# Exploring substitutions in a minibinder for an Actinomycetaceae phosphodiesterase

The target is a phosphodiesterase from Actinomycetaceae: MDTWKRIDRTGFYPQVVKRALRRALGGEAPVASLCQVDAAFDRGSVFRHLTVATLTRDCVVQLHVDELEDGGASVATSIHRSADIAGYSTMEILDDPQRARGLSEITVAVDLRGARRIELEPAHCDDPDCAADHGYTAQSFPDDLSIRVSAAADGEDVLAEAEEFVEALAALMGVRGG

The starting minibinder: RKGLHIRARFADPEARGRIPRPARVYLELRDARNRVLREGPVVIPEDESGEPVDYDEVQRDPDFQRLYRELERLAR

Folding the sequences together gives this model.
Amino acid sequence: MDTWKRIDRTGFYPQVVKRALRRALGGEAPVASLCQVDAAFDRGSVFRHLTVATLTRDCVVQLHVDELEDGGASVATSIHRSADIAGYSTMEILDDPQRARGLSEITVAVDLRGARRIELEPAHCDDPDCAADHGYTAQSFPDDLSIRVSAAADGEDVLAEAEEFVEALAALMGVRGG
Amino acid sequence: RKGLHIRARFADPEARGRIPRPARVYLELRDARNRVLREGPVVIPEDESGEPVDYDEVQRDPDFQRLYRELERLAR
């Protein structure tokens, strides 16, 4: 499945996400992508988050899209050349290692050399029962890529995509001799 | 702060926000690098309606609330 169909499958503002990704790619073709949706629950509200990690020939592109309390969304984009990546690690869990199969989980982590991203969170007052809109606070977090995919949580198709992503990541890092 | 935060993931291959029953919801306590430090599934069982679970029902689930409070305590 190609990158654009993966974004459509998320159902997470796909027109916005694709526009942001096309801009970040600047005409480069995506080689592999991984999308993960998760949710935060705060004071009875749900705020979905989408991570899109896309590899090109020589870059890691990340999008972070957050739903905001007012019905809007924020889109944060980062681009890192493979030469600027400090390293990566993977962890796999295999249920049938005797036959070299039974892959049930992959965790992939990419060290983006101290890159940071800004997340908006709803502001709070001291009253936990307060329903008033207090706006947002901005917080800075490491922008390192860290994605855990399992067959149980994400389904077999997404796990297979994660496996393809790791293969592409290994190829990307093999070009860094530069 | 330490940047610890709680996220929920769902096995919903076709549409986000509509979770087929039985709904498996994975609560994760993550650090600032999004590494999962603690997790646990919450299963919302099949019911007579067969209707998908929405986010409001997930939040009201007693097992979800119990695990969420546990993770909040660890995040302090």

Every structure here, and every gain, loss or lack of change, is computed rather than measured.

## R9E and Y26I

Problem: On the binder's strands, R9 touches target Q36 and pairs with target D154, while Y26 rests against target A152 and A153. What do R9E and Y26I do?

Solution: Predicted affinity falls. The binder shifts, E9 sits near the target's acidic D38 and D154, and I26 reaches only target A153. Charge repulsion and reduced packing may both contribute.

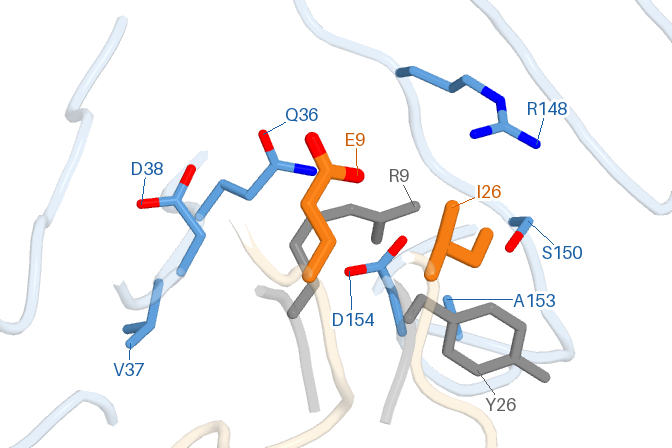
R9E and Y26I, with old side chains gray, new ones orange, and target residues including D38, A153 and D154 blue. These views use one predicted model apiece and draw its polar contacts as dashes; the discussion ignores those that don't recur across predictions.

## Y55S and F64L

Problem: The binder's helical Y55 and F64 both contact target F41, and Y55 also meets target V46. How do Y55S and F64L fare?

Solution: The pair is predicted to destabilize the complex severely. No reliable binding arrangement emerges, perhaps because smaller side chains cannot cover the target's F41 ring.

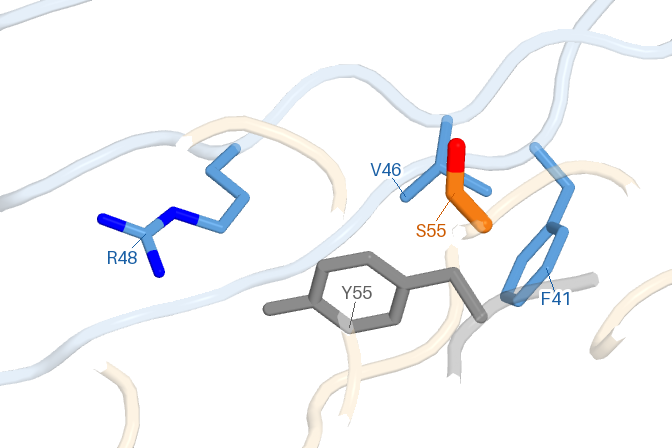
Y55S beside target F41, V46 and R48.

## R30E

Problem: R30, on the binder's second strand, forms a salt bridge with target D38. What happens with R30E?

Solution: Predicted affinity is far lower, and the binder has no well-defined placement. The substitution probably turns attraction to target D38 into repulsion.

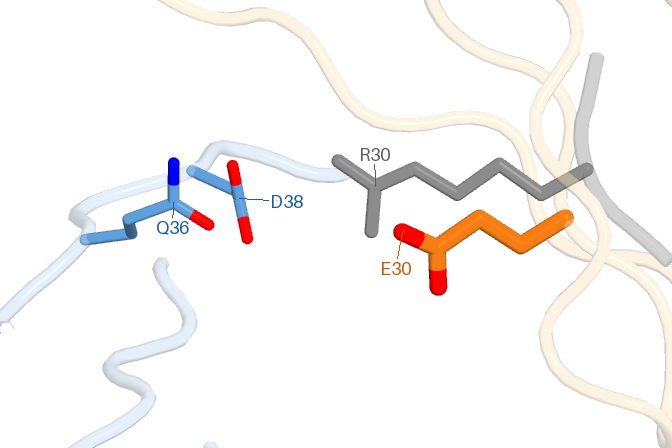
R30E with target Q36 and D38.

## A11R

Problem: Binder loop residue A11 just grazes target A153. Does A11R make a difference?

Solution: Predicted affinity is essentially unchanged, so the start remains the best design so far. R11 hydrogen-bonds to the backbone of target D154, which may only offset the cost of restraining a flexible side chain.

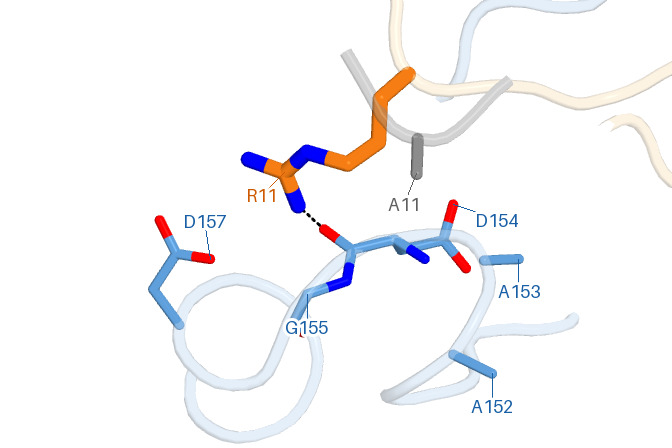
A11R near target A152, A153 and D154.

## R7F and A11L

Problem: On the binder's first strand, R7 lies against target A40 and D38, forming a salt bridge with the latter. A11 skims target A153. What follows from R7F and A11L?

Solution: This variant is predicted to be damaging. F7 still touches target D38 but cannot pair with its charge. That loss may outweigh the new contacts, including a backbone hydrogen bond between L11 and target A153.

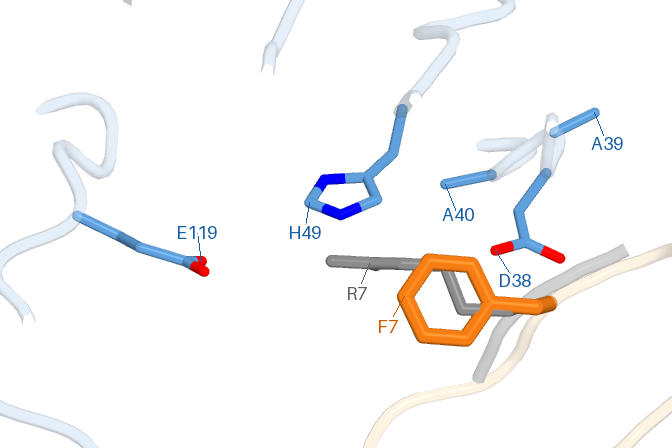
R7F with target D38, A39 and A40.

## A11R and A15P

Problem: In the binder's loop, A11 brushes target A153 and A15 has no lasting target contact. How does A11R behave alongside A15P?

Solution: Predicted affinity rises, making this the best design so far. Contacts at both positions are unchanged. Since A11R alone is neutral, the proline or the combination seems responsible, possibly by stiffening the loop.

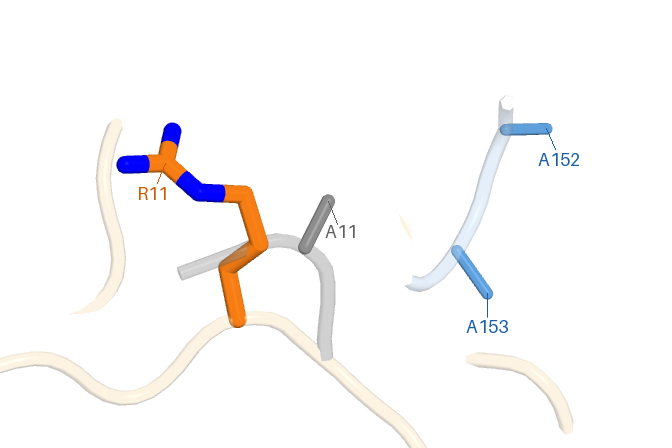
A11R beside target A152 and A153.

## R16F and Y26F

Problem: Binder loop residue R16 hydrogen-bonds to the target's V46 backbone, pairs with its E67 and lies against its like-charged R48. Binder Y26 touches target A152 and A153. What about R16F with Y26F?

Solution: The substitutions are predicted to be tolerated, without a gain, and are not kept. F16 meets target G11, F12 and R48, while F26 retains both alanine contacts. New packing may compensate for the lost polar interactions.

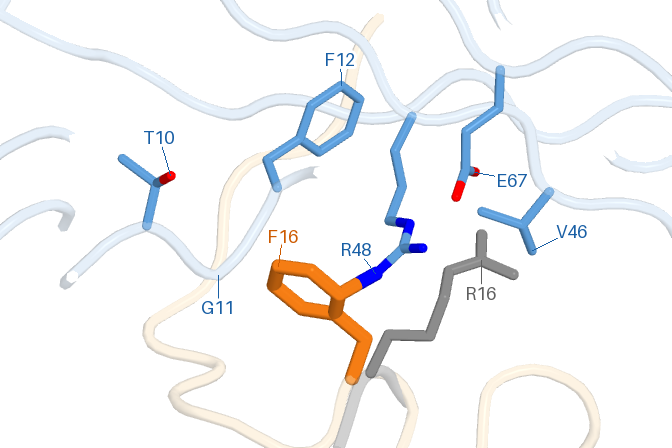
R16F among target G11, F12, V46, R48 and E67.

## R9D and R16E

Problem: Binder R9 and R16 form salt bridges with target D154 and E67, respectively. What is the effect of R9D and R16E?

Solution: Predicted affinity falls steeply, leaving no convincing binding mode. Both substitutions put acids where arginines had acidic partners, although either one might account for most of the loss.

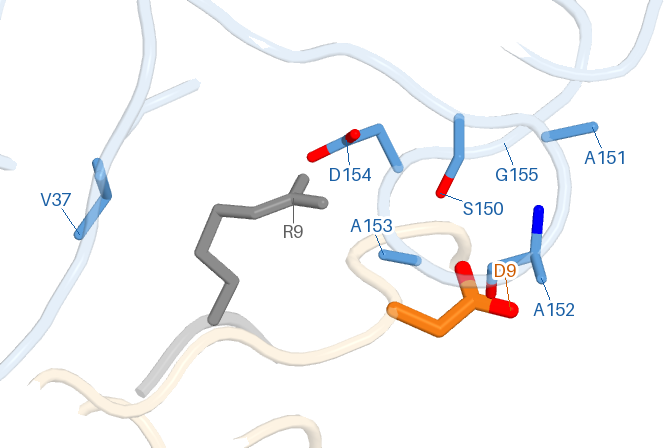
R9D, with the variant overlaid on the earlier design's pose, near target S150, A153 and D154.

## D12H and Y55R

Problem: The binder's loop residue D12 pairs with target R48, and its Y55 leans on target F41 and V46. How does the complex respond to D12H and Y55R?

Solution: They are predicted to be highly damaging. The binder sits differently, with H12 only skimming target V37, D38 and A39, and R55 retaining just target F41. Losing both a salt bridge and aromatic packing plausibly explains this.

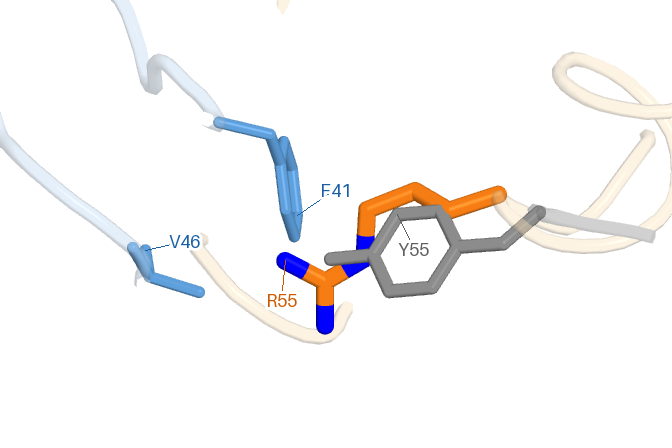
Y55R with target F41 and V46, the earlier binder overlaid on the variant's pose.

## E14Q and F64I

Problem: Binder loop residue E14 touches target G11, while F64 contacts target F41. Where do E14Q and F64I lead?

Solution: Predicted affinity is much lower, and the binder cannot be placed reliably. Isoleucine may fit target F41 less well than an aromatic ring does, though E14Q could also contribute.

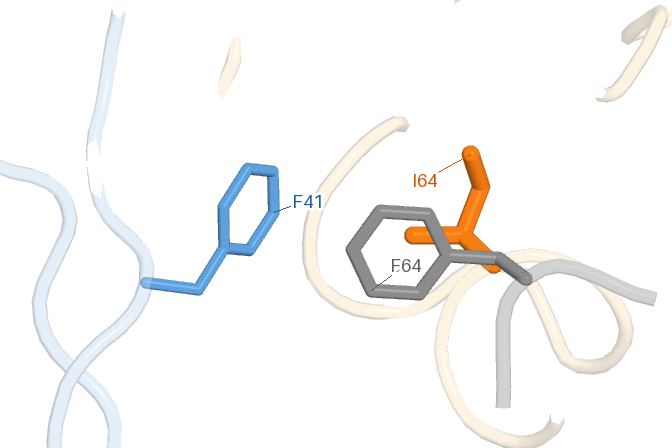
F64I next to target F41.

## Q59R and R66A

Problem: Q59, on the binder's first helix, touches target F41 and G44 and hydrogen-bonds to the latter's backbone. R66, on its second helix, has no persistent target contact. What do Q59R and R66A change?

Solution: Together they are predicted to stabilize the complex, and both are carried forward. R59 preserves the glutamine's contacts, and binder R11 now settles against target A153. That packing may help, but neither substitution can be credited alone.

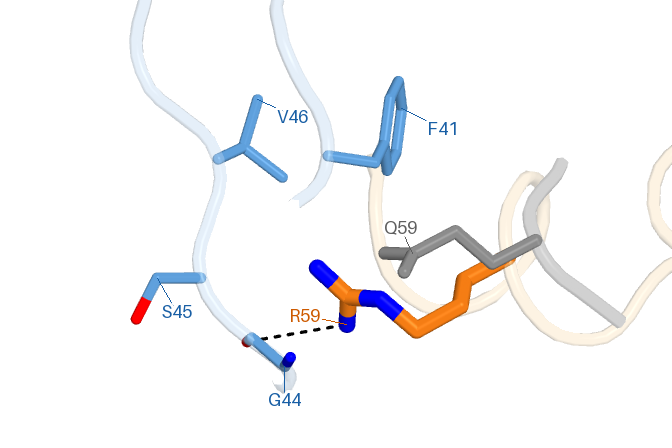
Q59R with target F41, G44, S45 and V46.

## R16D

Problem: In the best design so far, binder R16 no longer contacts the target consistently. Does R16D matter?

Solution: Predicted affinity is higher, and the substitution is kept. D16 also lacks a steady target partner, so contacts do not explain the gain.

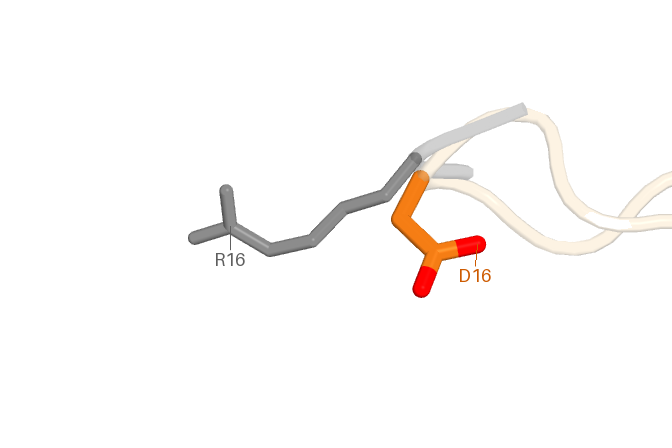
R16D, with no target residue close enough to draw.

## R30W and Y68L

Problem: Binder R30 pairs with target D38, and Y68, on the second helix, hydrogen-bonds to the target's F41 backbone. How do R30W and Y68L compare?

Solution: The variant is predicted to destabilize the complex greatly, with no dependable bound structure. A likely reason is that tryptophan cannot supply the salt bridge and leucine's side chain cannot supply the hydrogen bond.

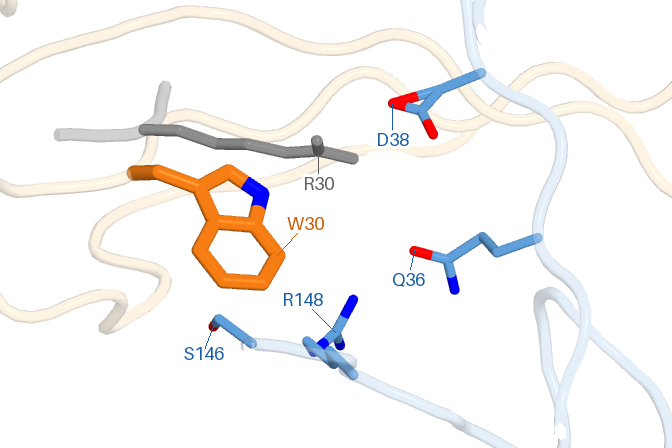
R30W near target Q36, D38, S146 and R148.

## R9Q

Problem: Binder R9 now touches target Q36 and D38, pairs with target D154 and hydrogen-bonds to the backbone of the target's like-charged R148. What does neutral R9Q do?

Solution: Predicted affinity falls sharply, and the binder's position becomes uncertain. Arginine's interactions apparently outweigh any repulsion from target R148.

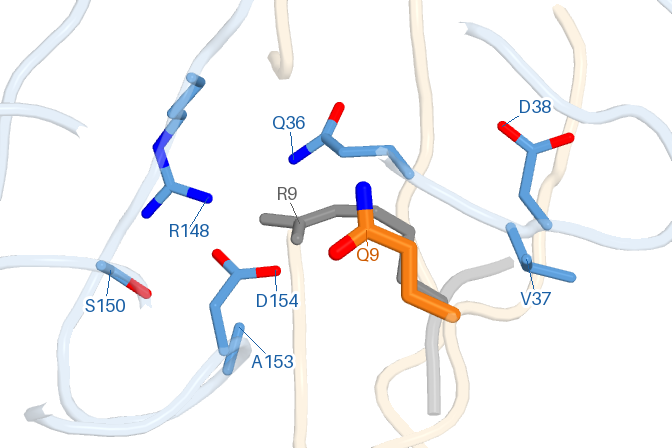
R9Q among target Q36, D38, R148 and D154.

## R9K and R33M

Problem: Binder R9 pairs with target D154, while loop residue R33 touches target P142 and pairs with target D144. What results from R9K and R33M?

Solution: The combination is predicted to be severely damaging, and no clear binding mode remains. Lysine keeps the charge but may miss arginine's hydrogen-bonding geometry, while methionine cannot form a salt bridge. Either could be responsible.

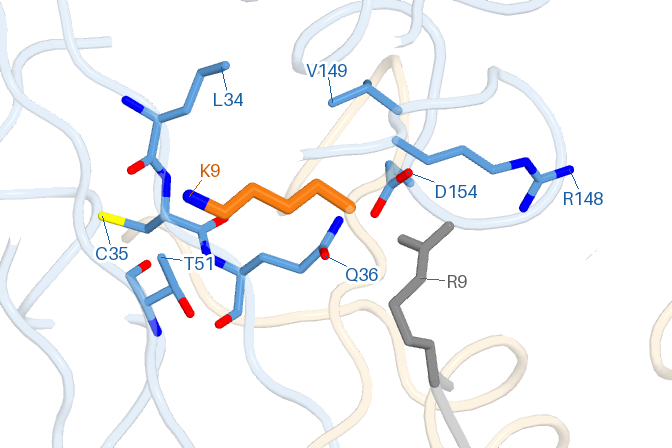
R9K, with the variant overlaid on the earlier design's pose, near target Q36, R148 and D154.

## The design with A11R, A15P, R16D, Q59R and R66A

The best design overall has far higher predicted affinity than the start: RKGLHIRARFRDPEPDGRIPRPARVYLELRDARNRVLREGPVVIPEDESGEPVDYDEVRRDPDFQALYRELERLAR

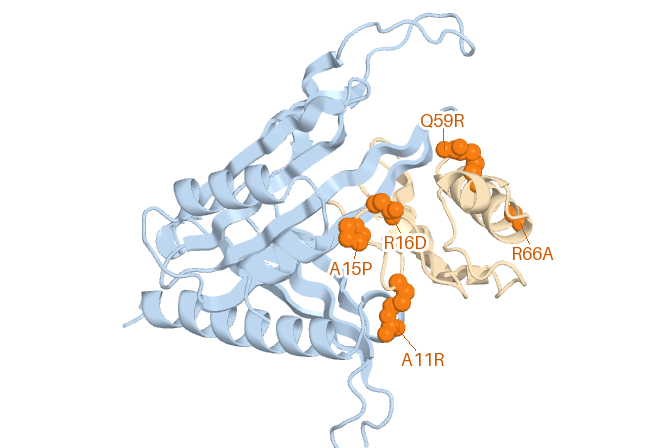
The final complex, with the target pale blue, the binder pale orange and substituted side chains as orange spheres.

## What this target wants

The predictions favor binder arginines facing the target's acids: R7 and R30 at target D38, R9 at target D154, and R33 at target D144. The evidence is clearest for R9 and R30, where single substitutions cause large predicted losses. Binder E28 and E39, never varied, supply the opposite charge for target R148.

Around target F41, the models favor aromatic side chains: binder F10, Y55 and F64 pack against it, and Y68 hydrogen-bonds to its backbone. F10 is untested, and the others change only in paired substitutions.

The predicted gains leave this core intact, coming from binder R11 with P15, R59 with A66, and D16. The predictions favor exploring such peripheral positions, while avoiding acids at binder positions 9 and 30, the loss of the core salt bridges, and non-aromatic replacements around target F41.